# Designing a minibinder against arsenate reductase

The target is arsenate reductase from Piscirickettsiaceae.

Target sequence: MTVRLYGLSNCDQVRKARKWLEAESIAFEFVDFRKPAFTPESVQNWLTQARRDQIVNPASKAWKHLSETEQSDLMASDDQTFGQTLHAQPTLIKRPVLETDHSLIFRFNAEAYTGAFAK

Starting binder sequence: SPEENLSEEELERLLEEAEDDPNYLSPEQMGREYAGEGYEIDEILPGVYRLTNPNRPYWGPEYRRFSPEEEEAFLKAAKEARAKKAAKKQ

Structure prediction before any mutation:
């Protein structure tokens, strides 16, 4: 099973997710939003499984600094534009993002993570 | 030091990213959790701390910034958590 954890390394929630995965002996790749493995296409792939409102963090300063028009435009944008925007400003993303072959989970939640690896 | 190449601009960005988290821990919670988990806590600039896990060097350092009041709460909680952990080790 492929397991990827996306995020910014300087983040309390990413620490909790890494700790949980290691305690459960789950091998994973950490994909840092500031490094080349994270691309606009990574976000576009999430859109095959998730709505834009599941991905975007409305509590973030990056979102709150957008005007109402800019917020509406982002949520109505095509997948390519949406991916480019979030790649450019990854603090817009609910993080961390756990991606497995069968699951896509936004923010750390131990119960949701347990369900993703349950047999 | 592992972050000698860290520019002032990169440090500011990292600090802002940590602070722009809807589940941002209180300074007391940070002190308790990081110290309780065995992190080394080093002040690198006034009110700016580098947090490193000696058992997980591949995780890399984390950075946090505190106002004077926040710093007091953070350090108090960290000291208490370290004392509690040391008492358990004998």
């Amino acid at each position: 099973m492929t397991v990827r954890l996306y995020g910014l390394s300087n983040c309390d929630q990413v620490r909790k997710a890494r700790k949980w995965l290691e305690a459960e002996s789950i091998a994973f790749e950490f994909v840092d939003f500031r490094k080349p493995a994270f691309t606009p296409e990574s976000v576009q792939n999430w859109l095959t499984q998730a709505r834009r409102d599941q991905i975007v963090n409305p509590a973030s300063k990056a979102w709150k600094h957008l005007s109402e028009t800019e917020q509406s435009d982002l949520m109505a944008s095509d997948d390519q534009t949406f991916g480019q925007t979030l790649h450019a400003q990854p603090t817009l993303i609910k993080r961390p993002v756990l991606e497995t072959d069968h699951s896509l989970i936004f923010r750390f939640n131990a119960e949701a993570y347990t369900g993703a690896f349950a047999k | 030091s592992p972050e000698e190449n860290l520019s002032e601009e990169e440090l500011e960005r990292l600090l802002e990213e940590a602070e722009d988290d809807p589940n941002y821990l209180s300074p007391e919670q940070m002190g308790r959790e990081y110290a309780g988990e065995g992190y080394e806590i080093d002040e690198i600039l006034p009110g700016v701390y580098r947090l490193t896990n000696p058992n997980r060097p591949y995780w890399g350092p984390e950075y946090r910034r505190f106002s004077p009041e926040e710093e007091e709460a953070f350090l108090k909680a960290a000291k208490e958590a370290r004392a509690k952990k040391a008492a358990k080790k004998q």

All structures and binding effects here are inferred by computation, not observed in experiments.

## Around target Asn10, Asp12 and Arg107

Round 1 changes binder Ala18 to Gln, and predicted binding is far weaker. Ala18, in the first helix, only grazes target Asn10. With glutamine there, the binder cannot be placed reliably on the target. The longer side chain may not fit, though there are no new contacts to check that against. The starting design remains the reference, the best design so far.

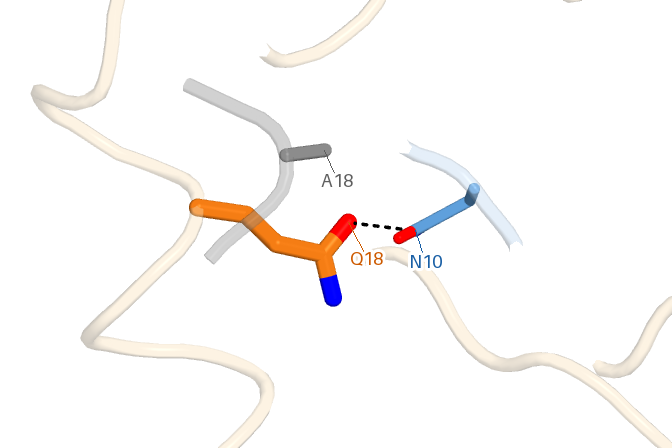
Binder Ala18 to Gln beside target Asn10, with the old side chain in gray, the new one in orange and the target in blue. In every panel, a dashed line is a polar contact in that particular model; only those that persist from model to model count as bonds in the text.

With Pro22 to Asp in round 2, the binder is predicted to hold the target more firmly. This loop proline rests against target Asn57 and Ala59. Aspartate keeps the Ala59 contact and adds a salt bridge to target Arg107, while binder Leu25 settles against target Lys16. The new charge pair is the likeliest source of the gain, and this variant becomes the reference.

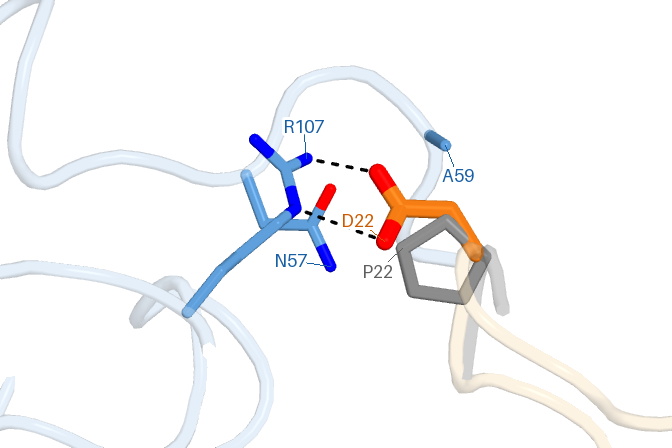
Binder Pro22 to Asp, with target Asn57, Ala59 and Arg107.

Round 3 looks at Met30 to Arg in the binder's second helix, and the predicted call is little effect on binding. Methionine hardly reaches target Asp12, whereas arginine forms a salt bridge with it. However, the hydrogen bonds from binder Tyr34 to target Asp12 and from binder Arg64 to target Asn10 disappear, which may cancel the benefit. The reference keeps Met30.

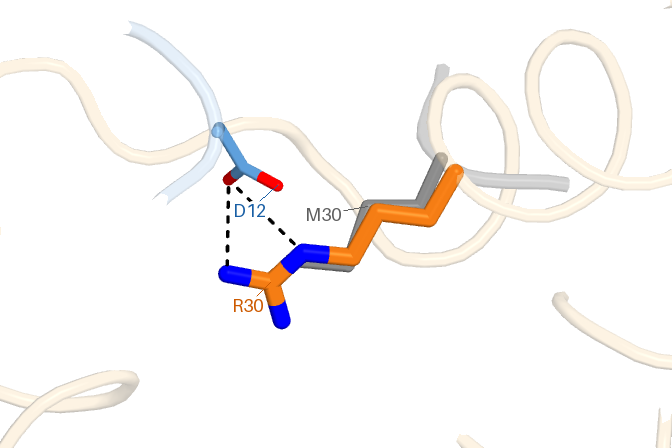
Binder Met30 to Arg, next to target Asp12.

In round 4, the modelled interaction between the target and the Glu62 to Gln variant benefits. Glu62, on the binder's third strand, lies against target Asn10 but puts its negative charge near target Asp12. Glutamine keeps the packing and hydrogen bonds to the backbone of target Ser9 and Cys11. A neutral amide of similar size probably suits this spot because it removes the repulsion and can donate hydrogen bonds. Gln62 joins the reference.

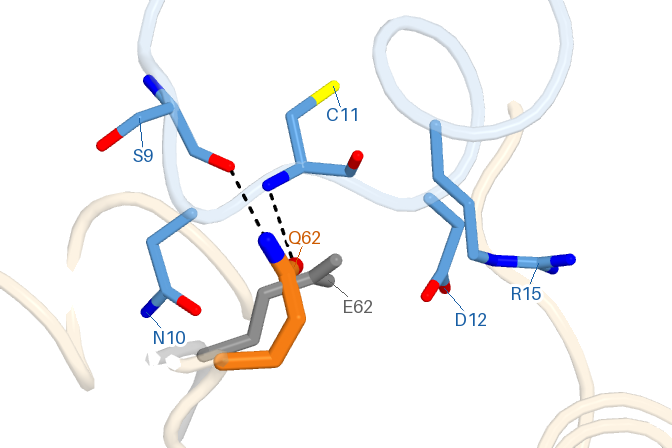
Binder Glu62 to Gln among target Ser9, Asn10, Cys11, Asp12 and Arg15.

## The rim of the interface and beyond

In round 5, Glu8 to Pro leaves the binder's predicted affinity about the same. Proline can disrupt a helix, but this position is near the start of the binder's first helix, where it is often tolerated. Neither residue has a lasting contact with the target, and the change is not kept.

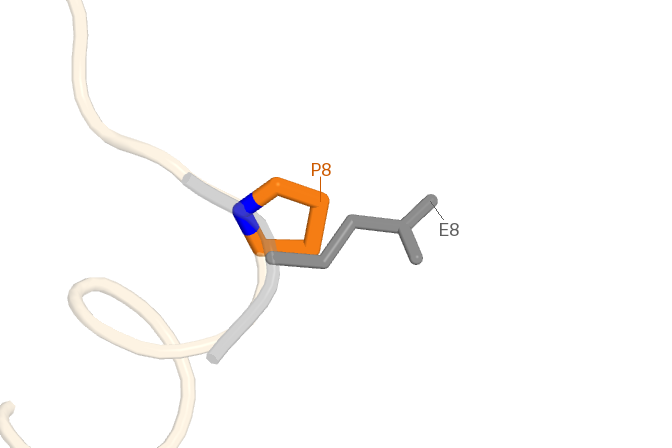
Binder Glu8 to Pro, with no target residue close enough to draw.

Round 6 combines Tyr24 to Arg, Tyr58 to His, Ala73 to Glu and Lys88 to Ala in the binder, a set predicted to favor binding. Loop position 24 only brushes target Asp12 before and after. In another loop, His58 gives up the tyrosine's hydrogen bond to target Glu22 and merely skims that residue and target Arg18. Positions 73 and 88, in the third helix, make no stable target contact.

Elsewhere, binder Asp22 gains a hydrogen bond to target Asn57. The contacts do not clearly explain the improvement, and no single change can take the credit. All four pass into the reference.

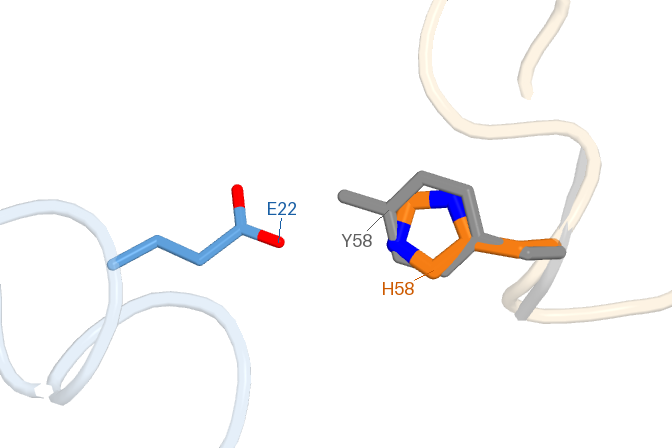
Binder Tyr58 to His, near target Glu22.

## The loop after the binder's first helix

Round 7 makes the binder changes Arg13 to Glu, Asp21 to Met, Leu25 to His and Gln62 to Phe, after which computed binding is far weaker. Glu13, in the first helix, removes a like-charge pairing with target Arg34 but also most of the contact. In the loop, Met21 leans on target Arg95 and His25 on target Asp12 and Lys16, without Leu25's backbone hydrogen bond to Asp12.

Binder Phe62 lies against target Ser9 and Arg15, but its ring cannot make glutamine's hydrogen bonds to the target backbone. Trading polar bonds for packing may be the problem, though the changes cannot be judged separately. The reference stands.

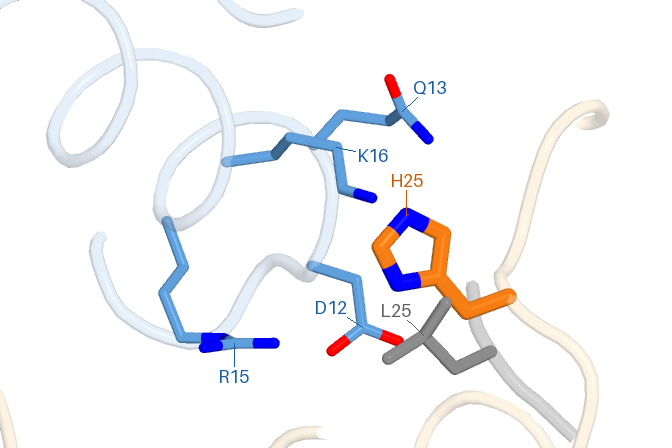
Binder Leu25 to His, with target Asp12, Gln13, Arg15 and Lys16.

With Asp20 to Glu, Asp21 to Gly, Asn23 to Ala and Leu25 to Met in round 8, the binder is expected to hold the target less firmly. The longer Glu20 still bonds to the backbone of target Lys61 and adds hydrogen bonds to target Asn57 and Thr91, but loses Asp20's contacts with target Ser60 and Arg95. Ala23 lacks the backbone hydrogen bond to target Gln13, while Met25 preserves leucine's contacts.

Binder Asp22 also loses its bond to target Asn57. The loop appears to sit differently, perhaps loosened by glycine, and none of these changes is kept.

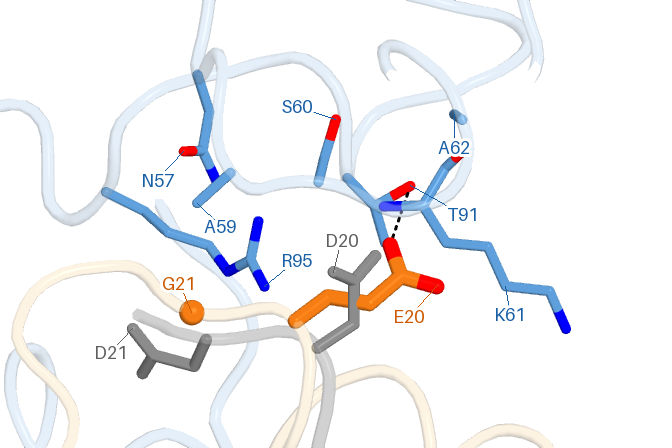
Binder Asp20 to Glu and Asp21 to Gly, with target residues including Asn57, Ser60, Lys61, Thr91 and Arg95.

Round 9 takes binder Leu25 to Asn alone, and the prediction is reduced binding. Asparagine retains the backbone hydrogen bond to target Asp12 and adds a bond to target Lys16, but no longer packs against Asp12. Binder Glu17 also loses its backbone bond to target Arg95. The new polar contact apparently does not repay these losses, so Leu25 stays.

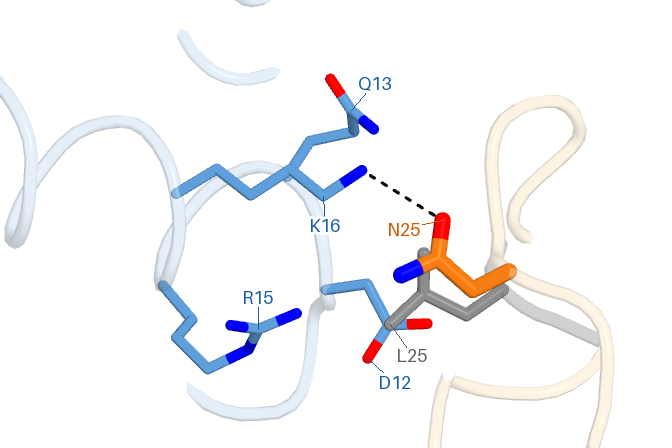
Binder Leu25 to Asn, facing target Asp12, Gln13, Arg15 and Lys16.

## Along the target helix from Asp12 to Glu22

In round 10, the predicted interaction between the target and the Arg64 to Leu variant suffers. From the binder's third strand, Arg64 hydrogen bonds to target Asn10 and forms a salt bridge with target Asp12. Leucine, shorter and uncharged, makes no persistent contact, and binder Gln62 stops packing against Asn10. The site seems to need arginine's reach and charge, and the reference keeps it.

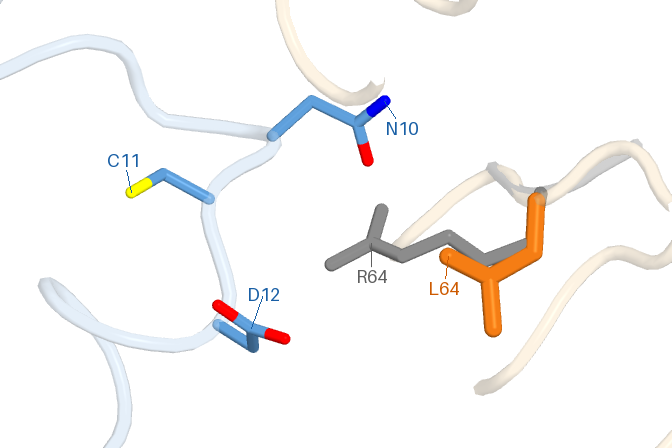
Binder Arg64 to Leu, with target Asn10, Cys11 and Asp12.

In round 11, Trp59 to Arg renders the binder about as potent at binding as the reference, by prediction. This loop tryptophan lies across target Arg18, Lys19 and Glu22 and hydrogen bonds to Glu22. Arginine still rests on Arg18 and Lys19 and forms a salt bridge with Glu22, but brings a positive charge close to Arg18. Attraction and repulsion plausibly balance. Trp59 is retained.

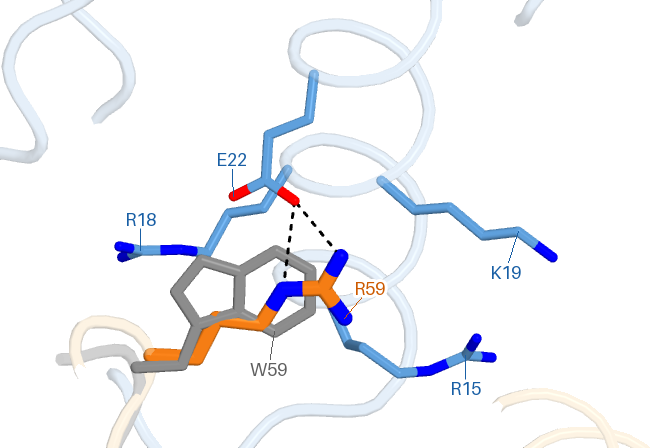
Binder Trp59 to Arg, alongside target Arg15, Arg18, Lys19 and Glu22.

Round 12 puts Asn23 to Phe, Leu25 to Lys, Glu37 to Arg and Arg64 to Glu within the binder's binding region, and together they are predicted to strongly disfavor binding. No trustworthy complex emerges, so only the old contacts offer clues.

Binder Glu37, in the second helix, pairs with target Arg15 and Lys19, and binder Arg64 with target Asp12, so reversing these charges probably turns attraction into repulsion. The loop changes may also disturb contacts with target Gln13 and Asp12. The set is dropped.

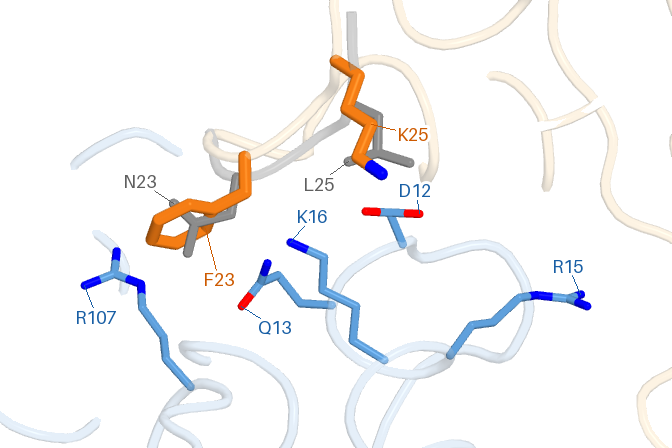
Binder Leu25 to Lys and Asn23 to Phe, with target Asp12, Gln13, Arg15, Lys16 and Arg107.

## Facing target Arg15 and Arg34

In round 13, modelled binding after the binder changes Leu15 to Val, Glu17 to Leu, Asp20 to Asn and Glu33 to Tyr is much weaker. Position 15 stays at the fringe of target Asn10. Leu17 rests on target Leu8 and Thr91 but loses the salt bridge to target Arg34, and Asn20 keeps only its packing against target Lys61. Tyr33 touches target Lys16 in place of salt bridges to target Arg15 and Lys16.

Stripping acidic groups from a surface that faces basic residues is the likely cause, although each change's share is unknown. The reference is unchanged.

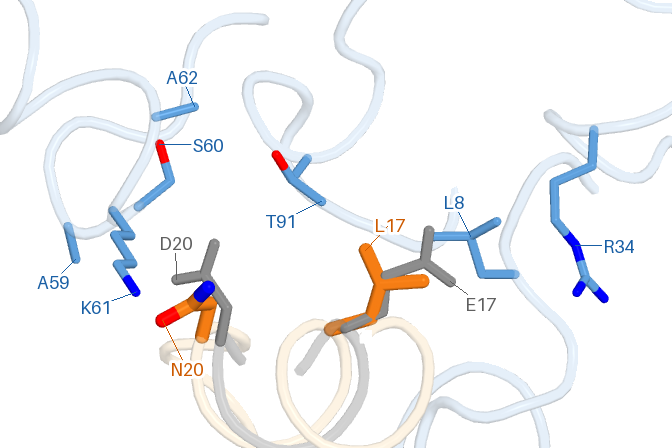
Binder Asp20 to Asn and Glu17 to Leu, with target residues including Leu8, Arg34, Ser60, Lys61 and Thr91.

With Tyr39 to Leu in round 14, the binder's predicted hold on the target is less firm. Either loop residue lies against target Arg15, so the direct contact does not explain the difference. With leucine, though, binder Glu33 loses its salt bridge to Arg15, and binder Glu17 and Asp22 lose hydrogen bonds farther away. The flat ring may help orient the target's arginine. Tyr39 stays.

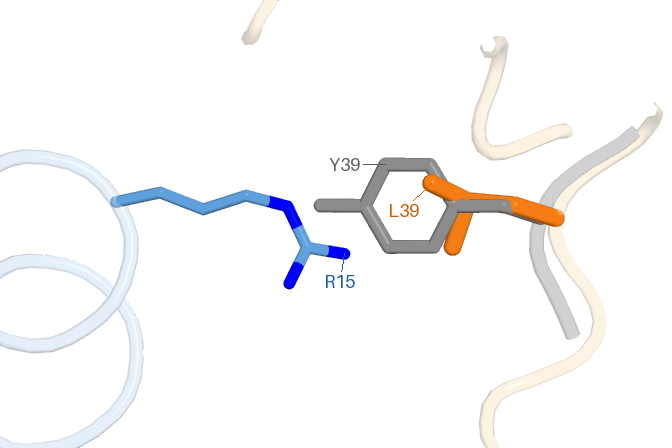
Binder Tyr39 to Leu, beside target Arg15.

Round 15 looks at binder Glu33 to Asn, and the predicted call is that it reduces binding. From the second helix, glutamate forms salt bridges with target Arg15 and Lys16, whereas the shorter, neutral asparagine scarcely reaches Arg15. No other contact shifts, which points fairly directly to the lost charge pairing. The reference keeps Glu33.

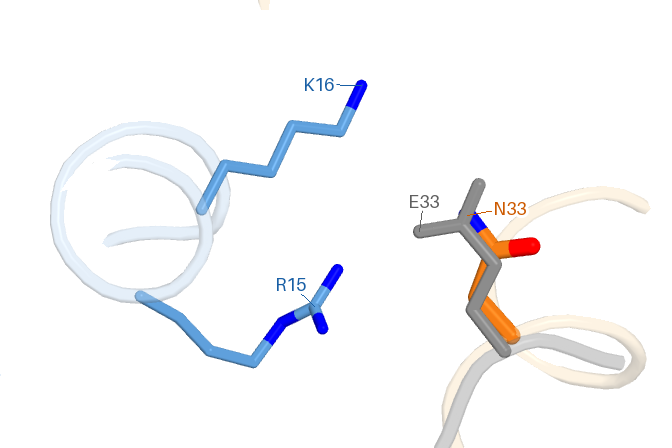
Binder Glu33 to Asn, with target Arg15 and Lys16.

In round 16, the computed interaction between the target and the variant carrying Glu17 to Lys, Arg24 to Ser, Arg56 to Asp and Glu70 to Gln suffers badly. Binder Lys17 lies on target Leu8 and Thr91 but loses the bonds to target Arg34 and Arg95, much as Leu17 does. Binder positions 24 and 70 make little or no contact either way.

In the binder's loop, Asp56 pairs with target Arg18, whereas Arg56 pairs with target Glu22. Nearby, binder Trp59 stops packing against target Lys19 and Glu22 and meets target Phe30. Either charge reversal could be responsible, and the set is not kept.

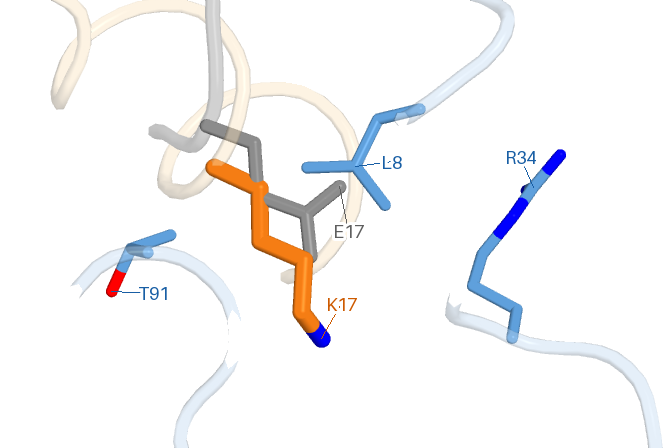
Binder Glu17 to Lys, with target Leu8, Arg34 and Thr91.

## The whole interface

The best design is the reference from round 6, carrying Pro22 to Asp, Tyr24 to Arg, Tyr58 to His, Glu62 to Gln, Ala73 to Glu and Lys88 to Ala. Its predicted binding is far better than the starting design's, and its interface is modelled with confidence.

Final binder sequence: SPEENLSEEELERLLEEAEDDDNRLSPEQMGREYAGEGYEIDEILPGVYRLTNPNRPHWGPQYRRFSPEEEEEFLKAAKEARAKKAAAKQ

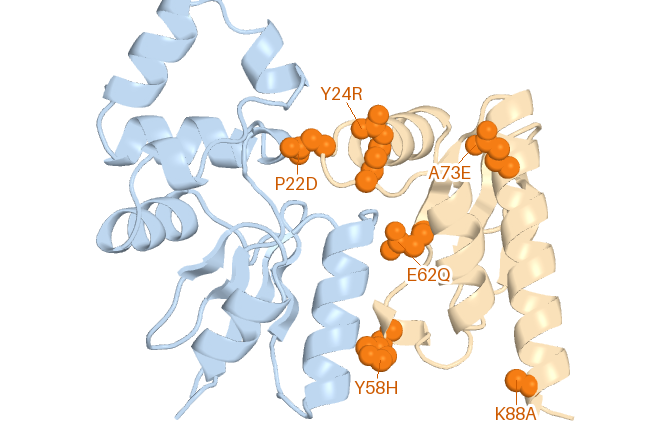
The final complex, with the target in pale blue, the binder in pale orange and side chains that differ from the start as orange spheres.

The predictions favor acidic binder residues opposite the target's basic ones: Asp22 at target Arg107, and Glu33 at target Arg15 and Lys16. Combined changes suggest the same for binder Glu17 at target Arg34, binder Asp20 near target Lys61 and binder Glu37 at target Arg15 and Lys19. Around target Ser9 to Asp12, they favor a neutral hydrogen bond donor at binder position 62 and arginine at 64.

For packing, they favor leucine at binder position 25, tyrosine at 39 and probably a small residue at 18, while 59 accepts tryptophan or arginine. They argue against placing an acid beside target Asp12, removing or reversing paired charges, and assuming that a new polar contact helps when it displaces existing ones.